User: A tryptophan on a strand stands out at this site on the secondary thiamine-phosphate synthase enzyme from an unclassified Chloroflexota bacterium. I have an 83-residue minibinder aimed at it.

Target, possibly a single domain: MVSLRQLSVPTSKAPQFVDITDAVQREVEASGVREGVALLRSRHTTAALTCTEGDPTIHEDCLELLREQMPLSRRYRHSYEGAENAVAHLAGMMVFGESTWAPIRDGKLDLGTWQRLFLVELFEPRTRTVDVAILGE

Starting binder: GREWLRRNPAARRAVAFLRARRARERDPERRRLAARLIELIRRYGGERFDDESARALLALRHAGPDLVFFVVDLFARVIARRR

How do they meet?

Model: Every structure and binding effect here comes from computational prediction, with nothing measured. The target presents Trp101 among hydrophobic strand residues, including Val2, Val37, Leu39 and Leu135, with Glu137 at the chain's end. The binder lays helices 4 and 5 across them.

User: The first candidate is A59M/F70Y/L74I. In the binder, Ala59 on helix 4 has no steady contact. On helix 5, Phe70 touches the target's Val37, Trp101 and Pro103, and Leu74 its Gly36, Leu135 and Gly136. Is this affinity-enhancing, affinity-reducing or neutral?

Model: Affinity-enhancing, by prediction, so it becomes the parent, the best design so far and the base for further mutations. Met59 reaches the target's Leu39, Leu40, Asp131 and Ala133. Tyr70 keeps Val37 and Trp101, while Ile74 trades Gly136 for Val37. The pose shifts, bringing helix 4 onto the target's Leu4. Methionine plausibly fills space that alanine leaves empty, though the three mutations share the credit.

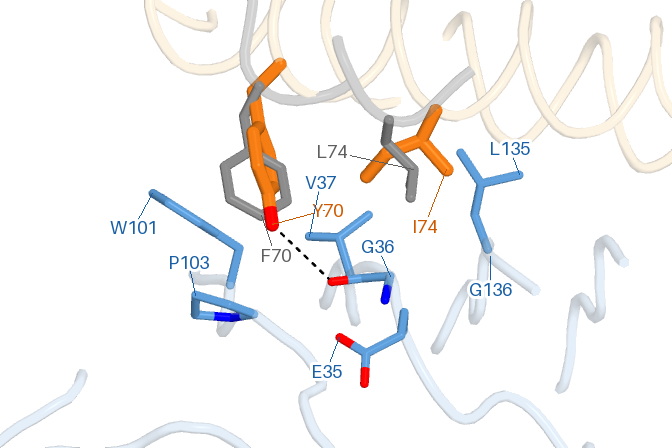
L74I and F70Y near the target's Gly36, Val37, Trp101 and Leu135, with old side chains gray, new ones orange and target residues blue. The close-ups each come from a single predicted structure, whose polar contacts are dashed; a bond that most other predictions lack is treated as absent in the text.

User: M59V/Y70R/V78M changes that methionine and tyrosine, plus helix 5's Val78, which rests on the target's Gly136. Is it predicted to be the better binder?

Model: No, it is predicted to be far worse, with no reliable pose. Valine may lack methionine's reach, and arginine puts a charge where a ring met hydrophobic residues.

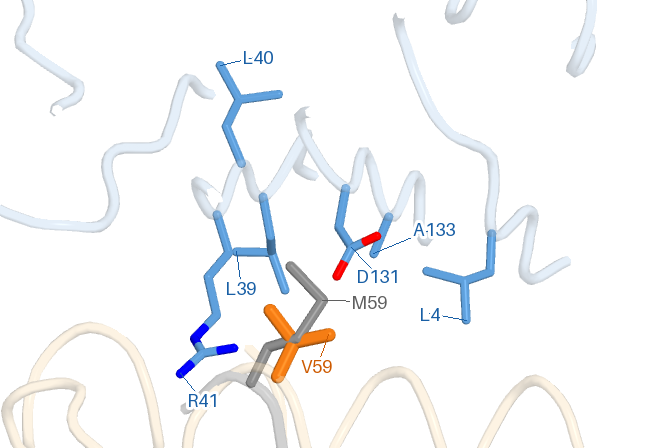
M59V beside the target's Leu39, Leu40, Asp131 and Ala133.

User: In the parent, Glu52 and Arg55 on helix 4 touch the target's Leu4, and Val71 on helix 5 its Leu39. Before I order E52W/R55Y/V71I, does it hurt binding?

Model: Yes, predicted binding suffers badly, and the model cannot place the binder with confidence. Two new aromatic rings might crowd Leu4, but there are no dependable contacts to check that against.

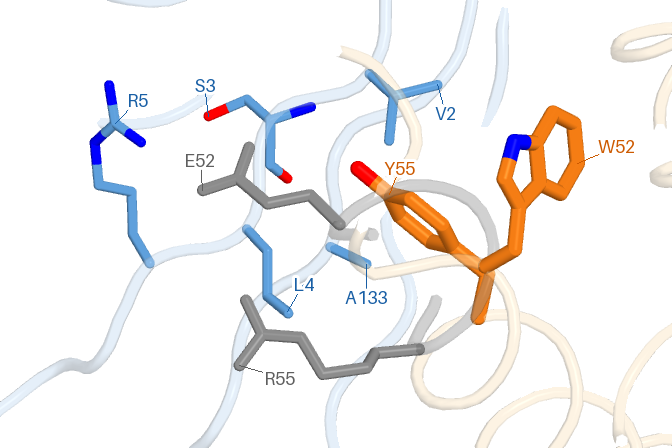
R55Y and E52W laid onto the parent's pose, near the target's Val2 and Leu4.

User: The binder's Ser53 grazes the target's Val2, Leu67 lies against Trp101, and Tyr70 against Val37 and Trp101. Does S53G/L67Y/Y70Q make a weaker binder?

Model: Yes, it is expected to be much weaker, without a trustworthy pose. Both side chains that meet Trp101 change together, probably spoiling that fit, and glycine may also loosen helix 4.

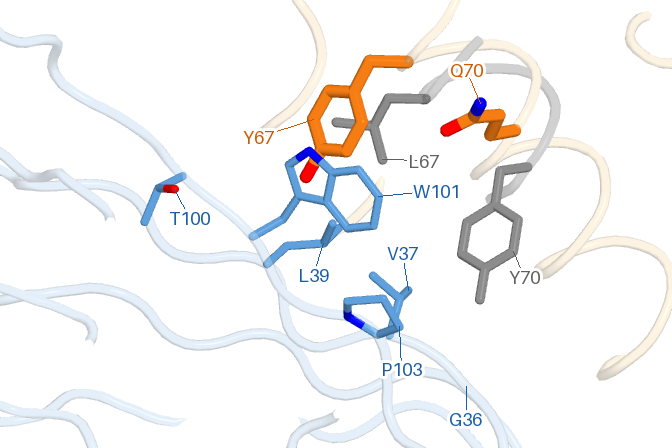
L67Y and Y70Q around the target's Val37, Leu39 and Trp101.

User: The binder's Glu52 touches the target's Leu4, Phe75 its Val2 and Leu135, and Val78 its Gly136. How does E52A/F75I/V78I affect the bound state?

Model: The bound state is predicted to be stabilised, and this is the new parent. Ala52 only brushes Val2 and Leu4, Ile75 keeps Leu135 but leaves Val2, and Ile78 stays on Gly136. These contacts don't explain the gain, although removing a charge beside hydrophobic residues could help.

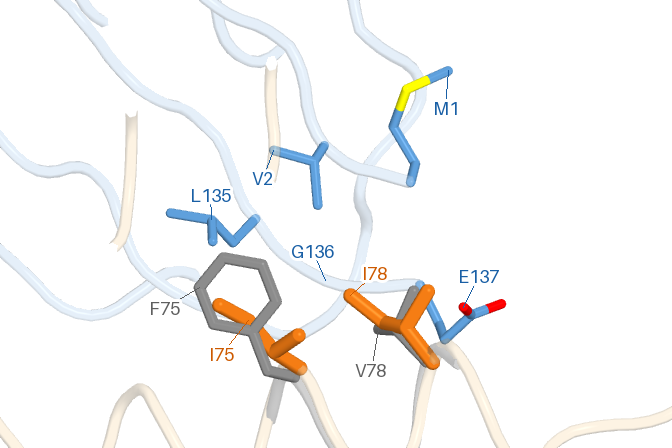
V78I and F75I near the target's Val2, Leu135 and Gly136.

User: Now the binder's Met59 covers the target's Leu39, Asp131 and Ala133, Tyr70 its Val37 and Trp101, and Ile74 its Gly36, Val37 and Leu135. Should M59A/Y70L/I74W go into affinity maturation?

Model: No, it seems to undermine predicted binding severely, leaving the placement uncertain. Alanine gives up methionine's reach, leucine removes a ring, and tryptophan may be too large where isoleucine fits.

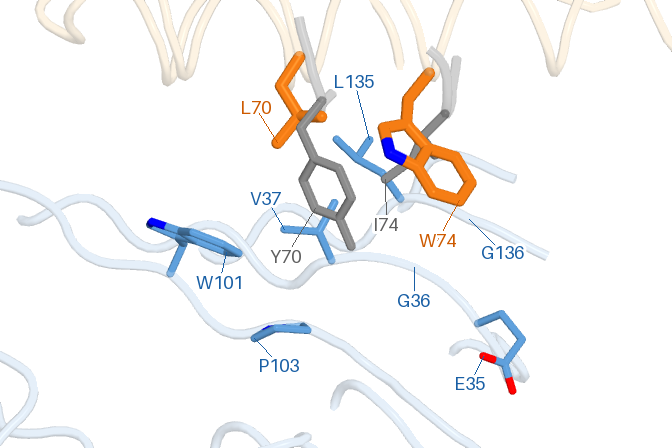
I74W and Y70L by the target's Gly36, Val37, Trp101 and Leu135.

User: A52Y/M59D/I78F replaces the same methionine, along with the binder's Ala52, which skims the target's Val2 and Leu4, and Ile78, on its Gly136. Which category does it fall into?

Model: Strongly affinity-reducing in the prediction, with no credible complex. Aspartate would bring a negative charge near the target's Asp131 and its leucines, a likely cost, though the two added rings may contribute.

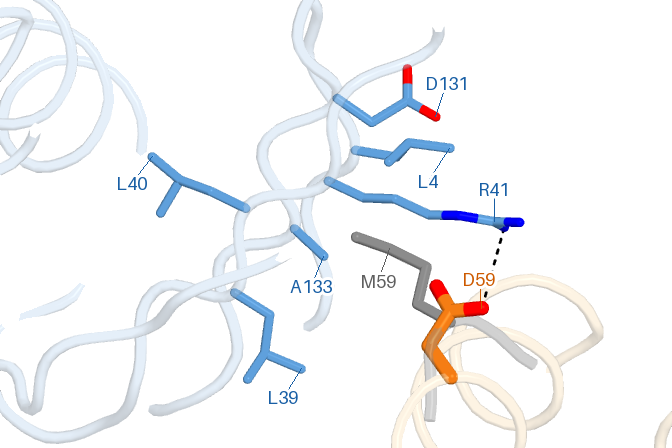
M59D facing the target's Leu39, Leu40, Asp131 and Ala133.

User: Consider S53Y/M59A/V71F. The binder's Ser53 just reaches the target's Val2, while Met59 and Val71 both touch its Leu39. Does this beat the parent?

Model: No, it is predicted to bind far worse, and no convincing pose emerges. The starting design docks with Ala59, so losing methionine may not be the whole story. Phenylalanine could be too bulky over Leu39.

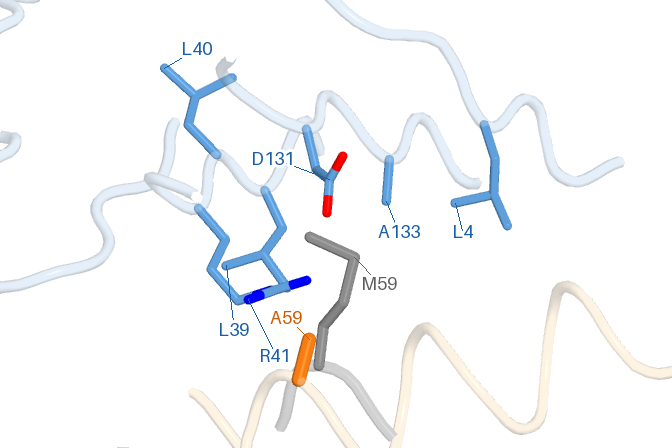
M59A near the target's Leu39, Asp131 and Ala133.

User: A52Y/L67D alters the binder's Ala52, lightly touching the target's Val2 and Leu4, and Leu67, now against its Leu39 and Trp101. Would ordering this one cost me binding?

Model: Yes, a great deal, according to the model. Tyr52 gains packing on the target's Leu4, Ala133 and Leu135, but Asp67 keeps only Trp101. The pose shifts, and the binder's Met59 leaves Leu39 and Asp131 for Trp101. A carboxylate on this hydrophobic surface is a likely penalty, and the tyrosine may also push the binder out of position.

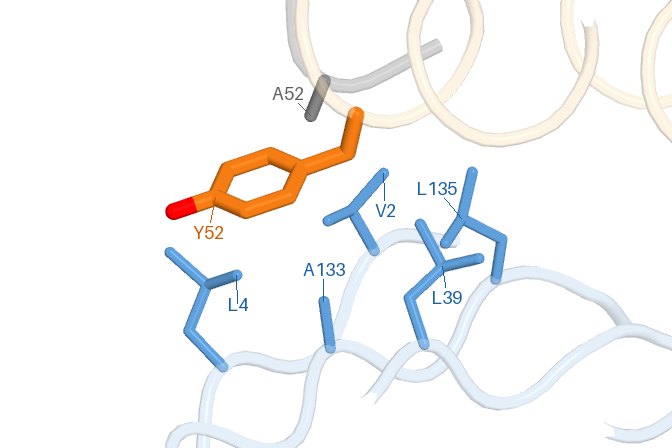
A52Y with the old binder laid onto the new pose, near the target's Leu4, Ala133 and Leu135.

User: L67F/Y70L moves the ring along helix 5. The binder's Leu67 touches the target's Leu39 and Trp101, and Tyr70 its Val37 and Trp101. Is the result weaker?

Model: Yes, much weaker by prediction. Phe67 touches Val37, Leu39 and Trp101, but Leu70 has no lasting contact. The binder's Val71 also loses Leu39, and Ile74 loses Gly36. A ring at 67 apparently cannot replace one at 70, and may lift the helix away.

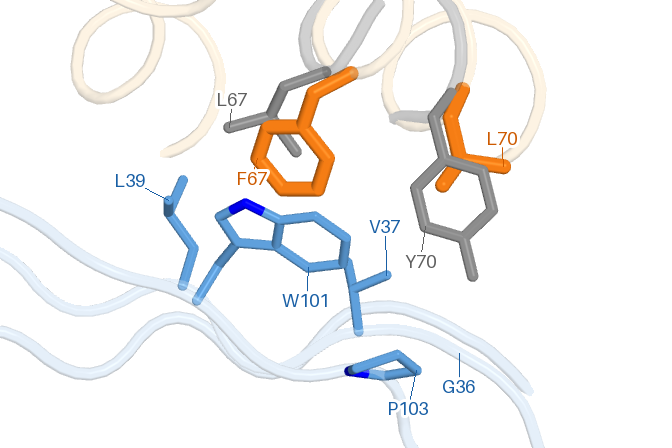
L67F and Y70L beside the target's Val37, Leu39 and Trp101.

User: Ala56 on the binder's helix 4 sits against the target's Leu135, and Ile78 against its Gly136. What does A56L/I78N do to the bound state?

Model: It is predicted to be heavily destabilised, with no dependable pose. An alanine that already touches the target probably has little room to grow, and asparagine replaces a nonpolar contact with a polar group.

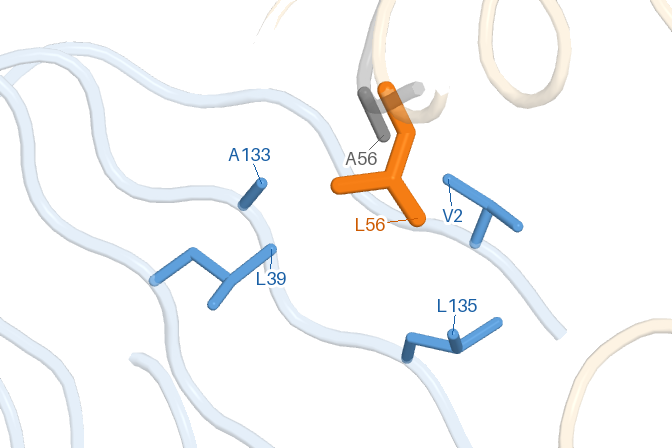
A56L near the target's Val2, Leu39, Ala133 and Leu135.

User: The binder's Arg55 touches the target's Leu4, and Met59 its Leu39, Asp131 and Ala133. Arg81, in the binder's tail, forms a salt bridge with the target's Glu137. Does R55Y/M59R/R81E belong in a maturation round?

Model: No, computed binding falls sharply and the docking is unreliable. Glu81 would turn attraction to Glu137 into repulsion. Arg59 might pair with the target's Asp131, but would also lie near its Arg41 and hydrophobic residues.

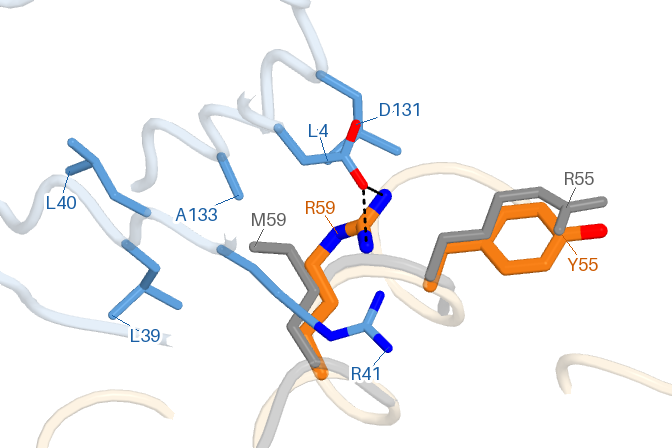
M59R and R55Y near the target's Leu4, Leu39, Arg41 and Asp131.

User: A52F/R55Y/A56H is all on helix 4, where Ala52 grazes the target's Val2 and Leu4, Arg55 touches Leu4, and Ala56 touches Leu135. Enhancing, reducing or neutral?

Model: Predicted to be greatly affinity-reducing, with no settled placement. Three rings on this close-lying face probably crowd the strands. R55Y appears in each of several poor candidates, but never alone, so its own effect is unknown.

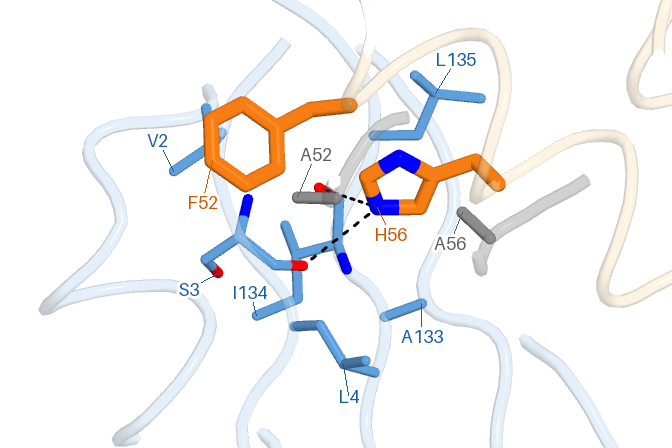
A56H and A52F by the target's Val2, Leu4, Ala133 and Leu135.

User: With L67K/I78V/R81L, the binder changes Leu67 on the target's Leu39 and Trp101, Ile78 on its Gly136, and Arg81, paired with its Glu137. Is this the better binder?

Model: No, it is predicted to be much worse, and its pose is doubtful. Val78 occurs in earlier designs that dock, so the likelier causes are lysine's charge on the hydrophobic patch and the missing salt bridge.

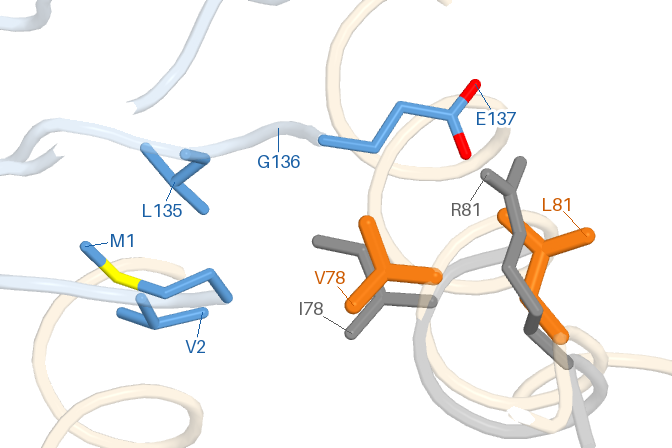
I78V and R81L near the target's Leu135, Gly136 and Glu137.

User: On helix 5, Ile75 touches the target's Leu135, while Ala76 makes no steady contact. Before I put I75L/A76V on the order sheet, does it hurt?

Model: No, it is predicted to help, and it becomes the parent. Leu75 still meets Leu135, and Val76 remains off the interface, so the contacts offer no explanation. Leucine may suit the helix or its neighbour's shape better, but neither mutation is tested alone.

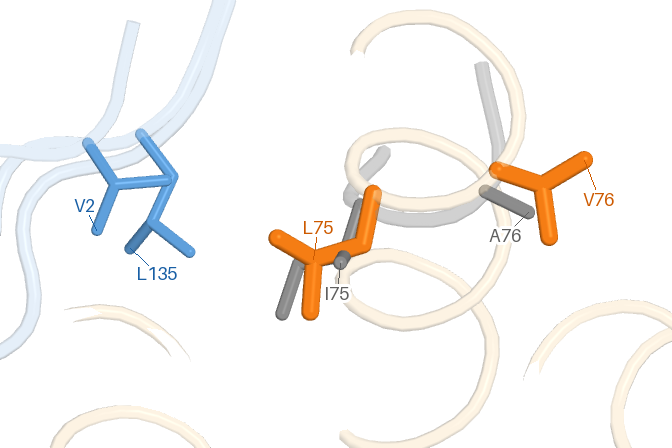
I75L and A76V with the target's Val2 and Leu135.

User: In this parent, Ser53 brushes the target's Val2, Met59 covers its Leu39, Leu40 and Ala133, and Leu67 its Leu39 and Trp101. Does S53I/M59Q/L67M weaken binding?

Model: Yes, modelled binding is far weaker. Ile53 settles onto Val2, but Gln59 touches the target's Arg41 instead of the hydrophobic residues, and Met67 keeps only Trp101. The binder's Arg55 also loses Leu4. Uncovering Leu39 at both 59 and 67 probably outweighs the gain at Val2.

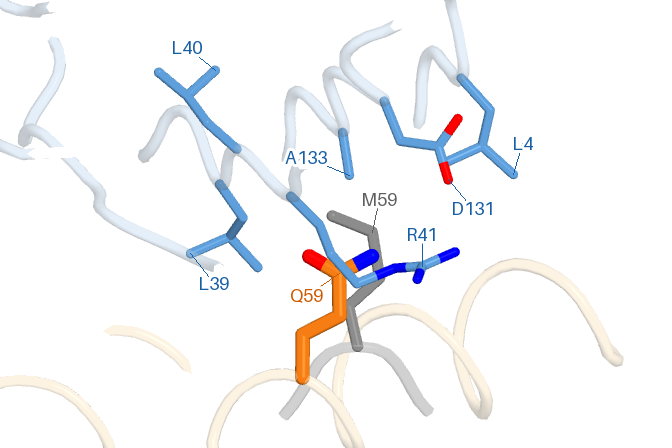
M59Q among the target's Leu39, Leu40, Arg41 and Ala133.

User: Which design comes out best overall?

Model: The I75L/A76V candidate, which carries E52A/A59M/F70Y/L74I/F75L/A76V/V78I relative to the start. It is predicted to bind far better than the starting design, with a confidently modelled interface.

Its sequence is: GREWLRRNPAARRAVAFLRARRARERDPERRRLAARLIELIRRYGGERFDDASARALLMLRHAGPDLVFYVVDILVRIIARRR

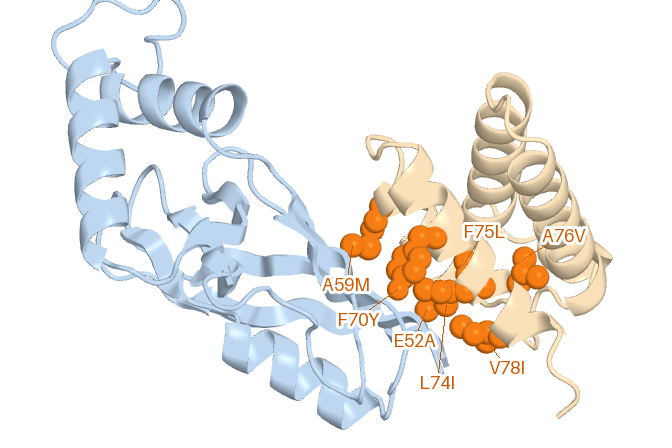
The whole final complex, with the target pale blue, the binder pale orange and side chains that differ from the start as orange spheres.

User: So what does this target want from a binder?

Model: The predictions favor closely fitted hydrophobic side chains across its strands, with positive charge at the edge. Because the mutations come in groups, each preference is an inference.

On helix 4, they favor a long, nonpolar Met59 over the target's Leu39, Leu40 and Ala133, small alanines at 52 and 56, and Arg55 against Leu4. The binder's Leu60, Leu67 and Val71 also cover Leu39, with Leu67 reaching Trp101. Position 70 appears to need an aromatic ring: in the final model, Tyr70 rests on the target's Val37 and hydrogen-bonds to its Gly36 backbone. The binder's Ile74, Leu75 and Ile78 supply medium-sized aliphatic packing along the target's Gly36, Val37, Leu135 and Gly136, while Arg77 and Arg81 form salt bridges with its Glu137.

The predictions argue against charged or polar residues at 59 and 67, losing the ring at 70, adding bulk at 52, 56, 71 or 74, and giving up the positive charge at 81.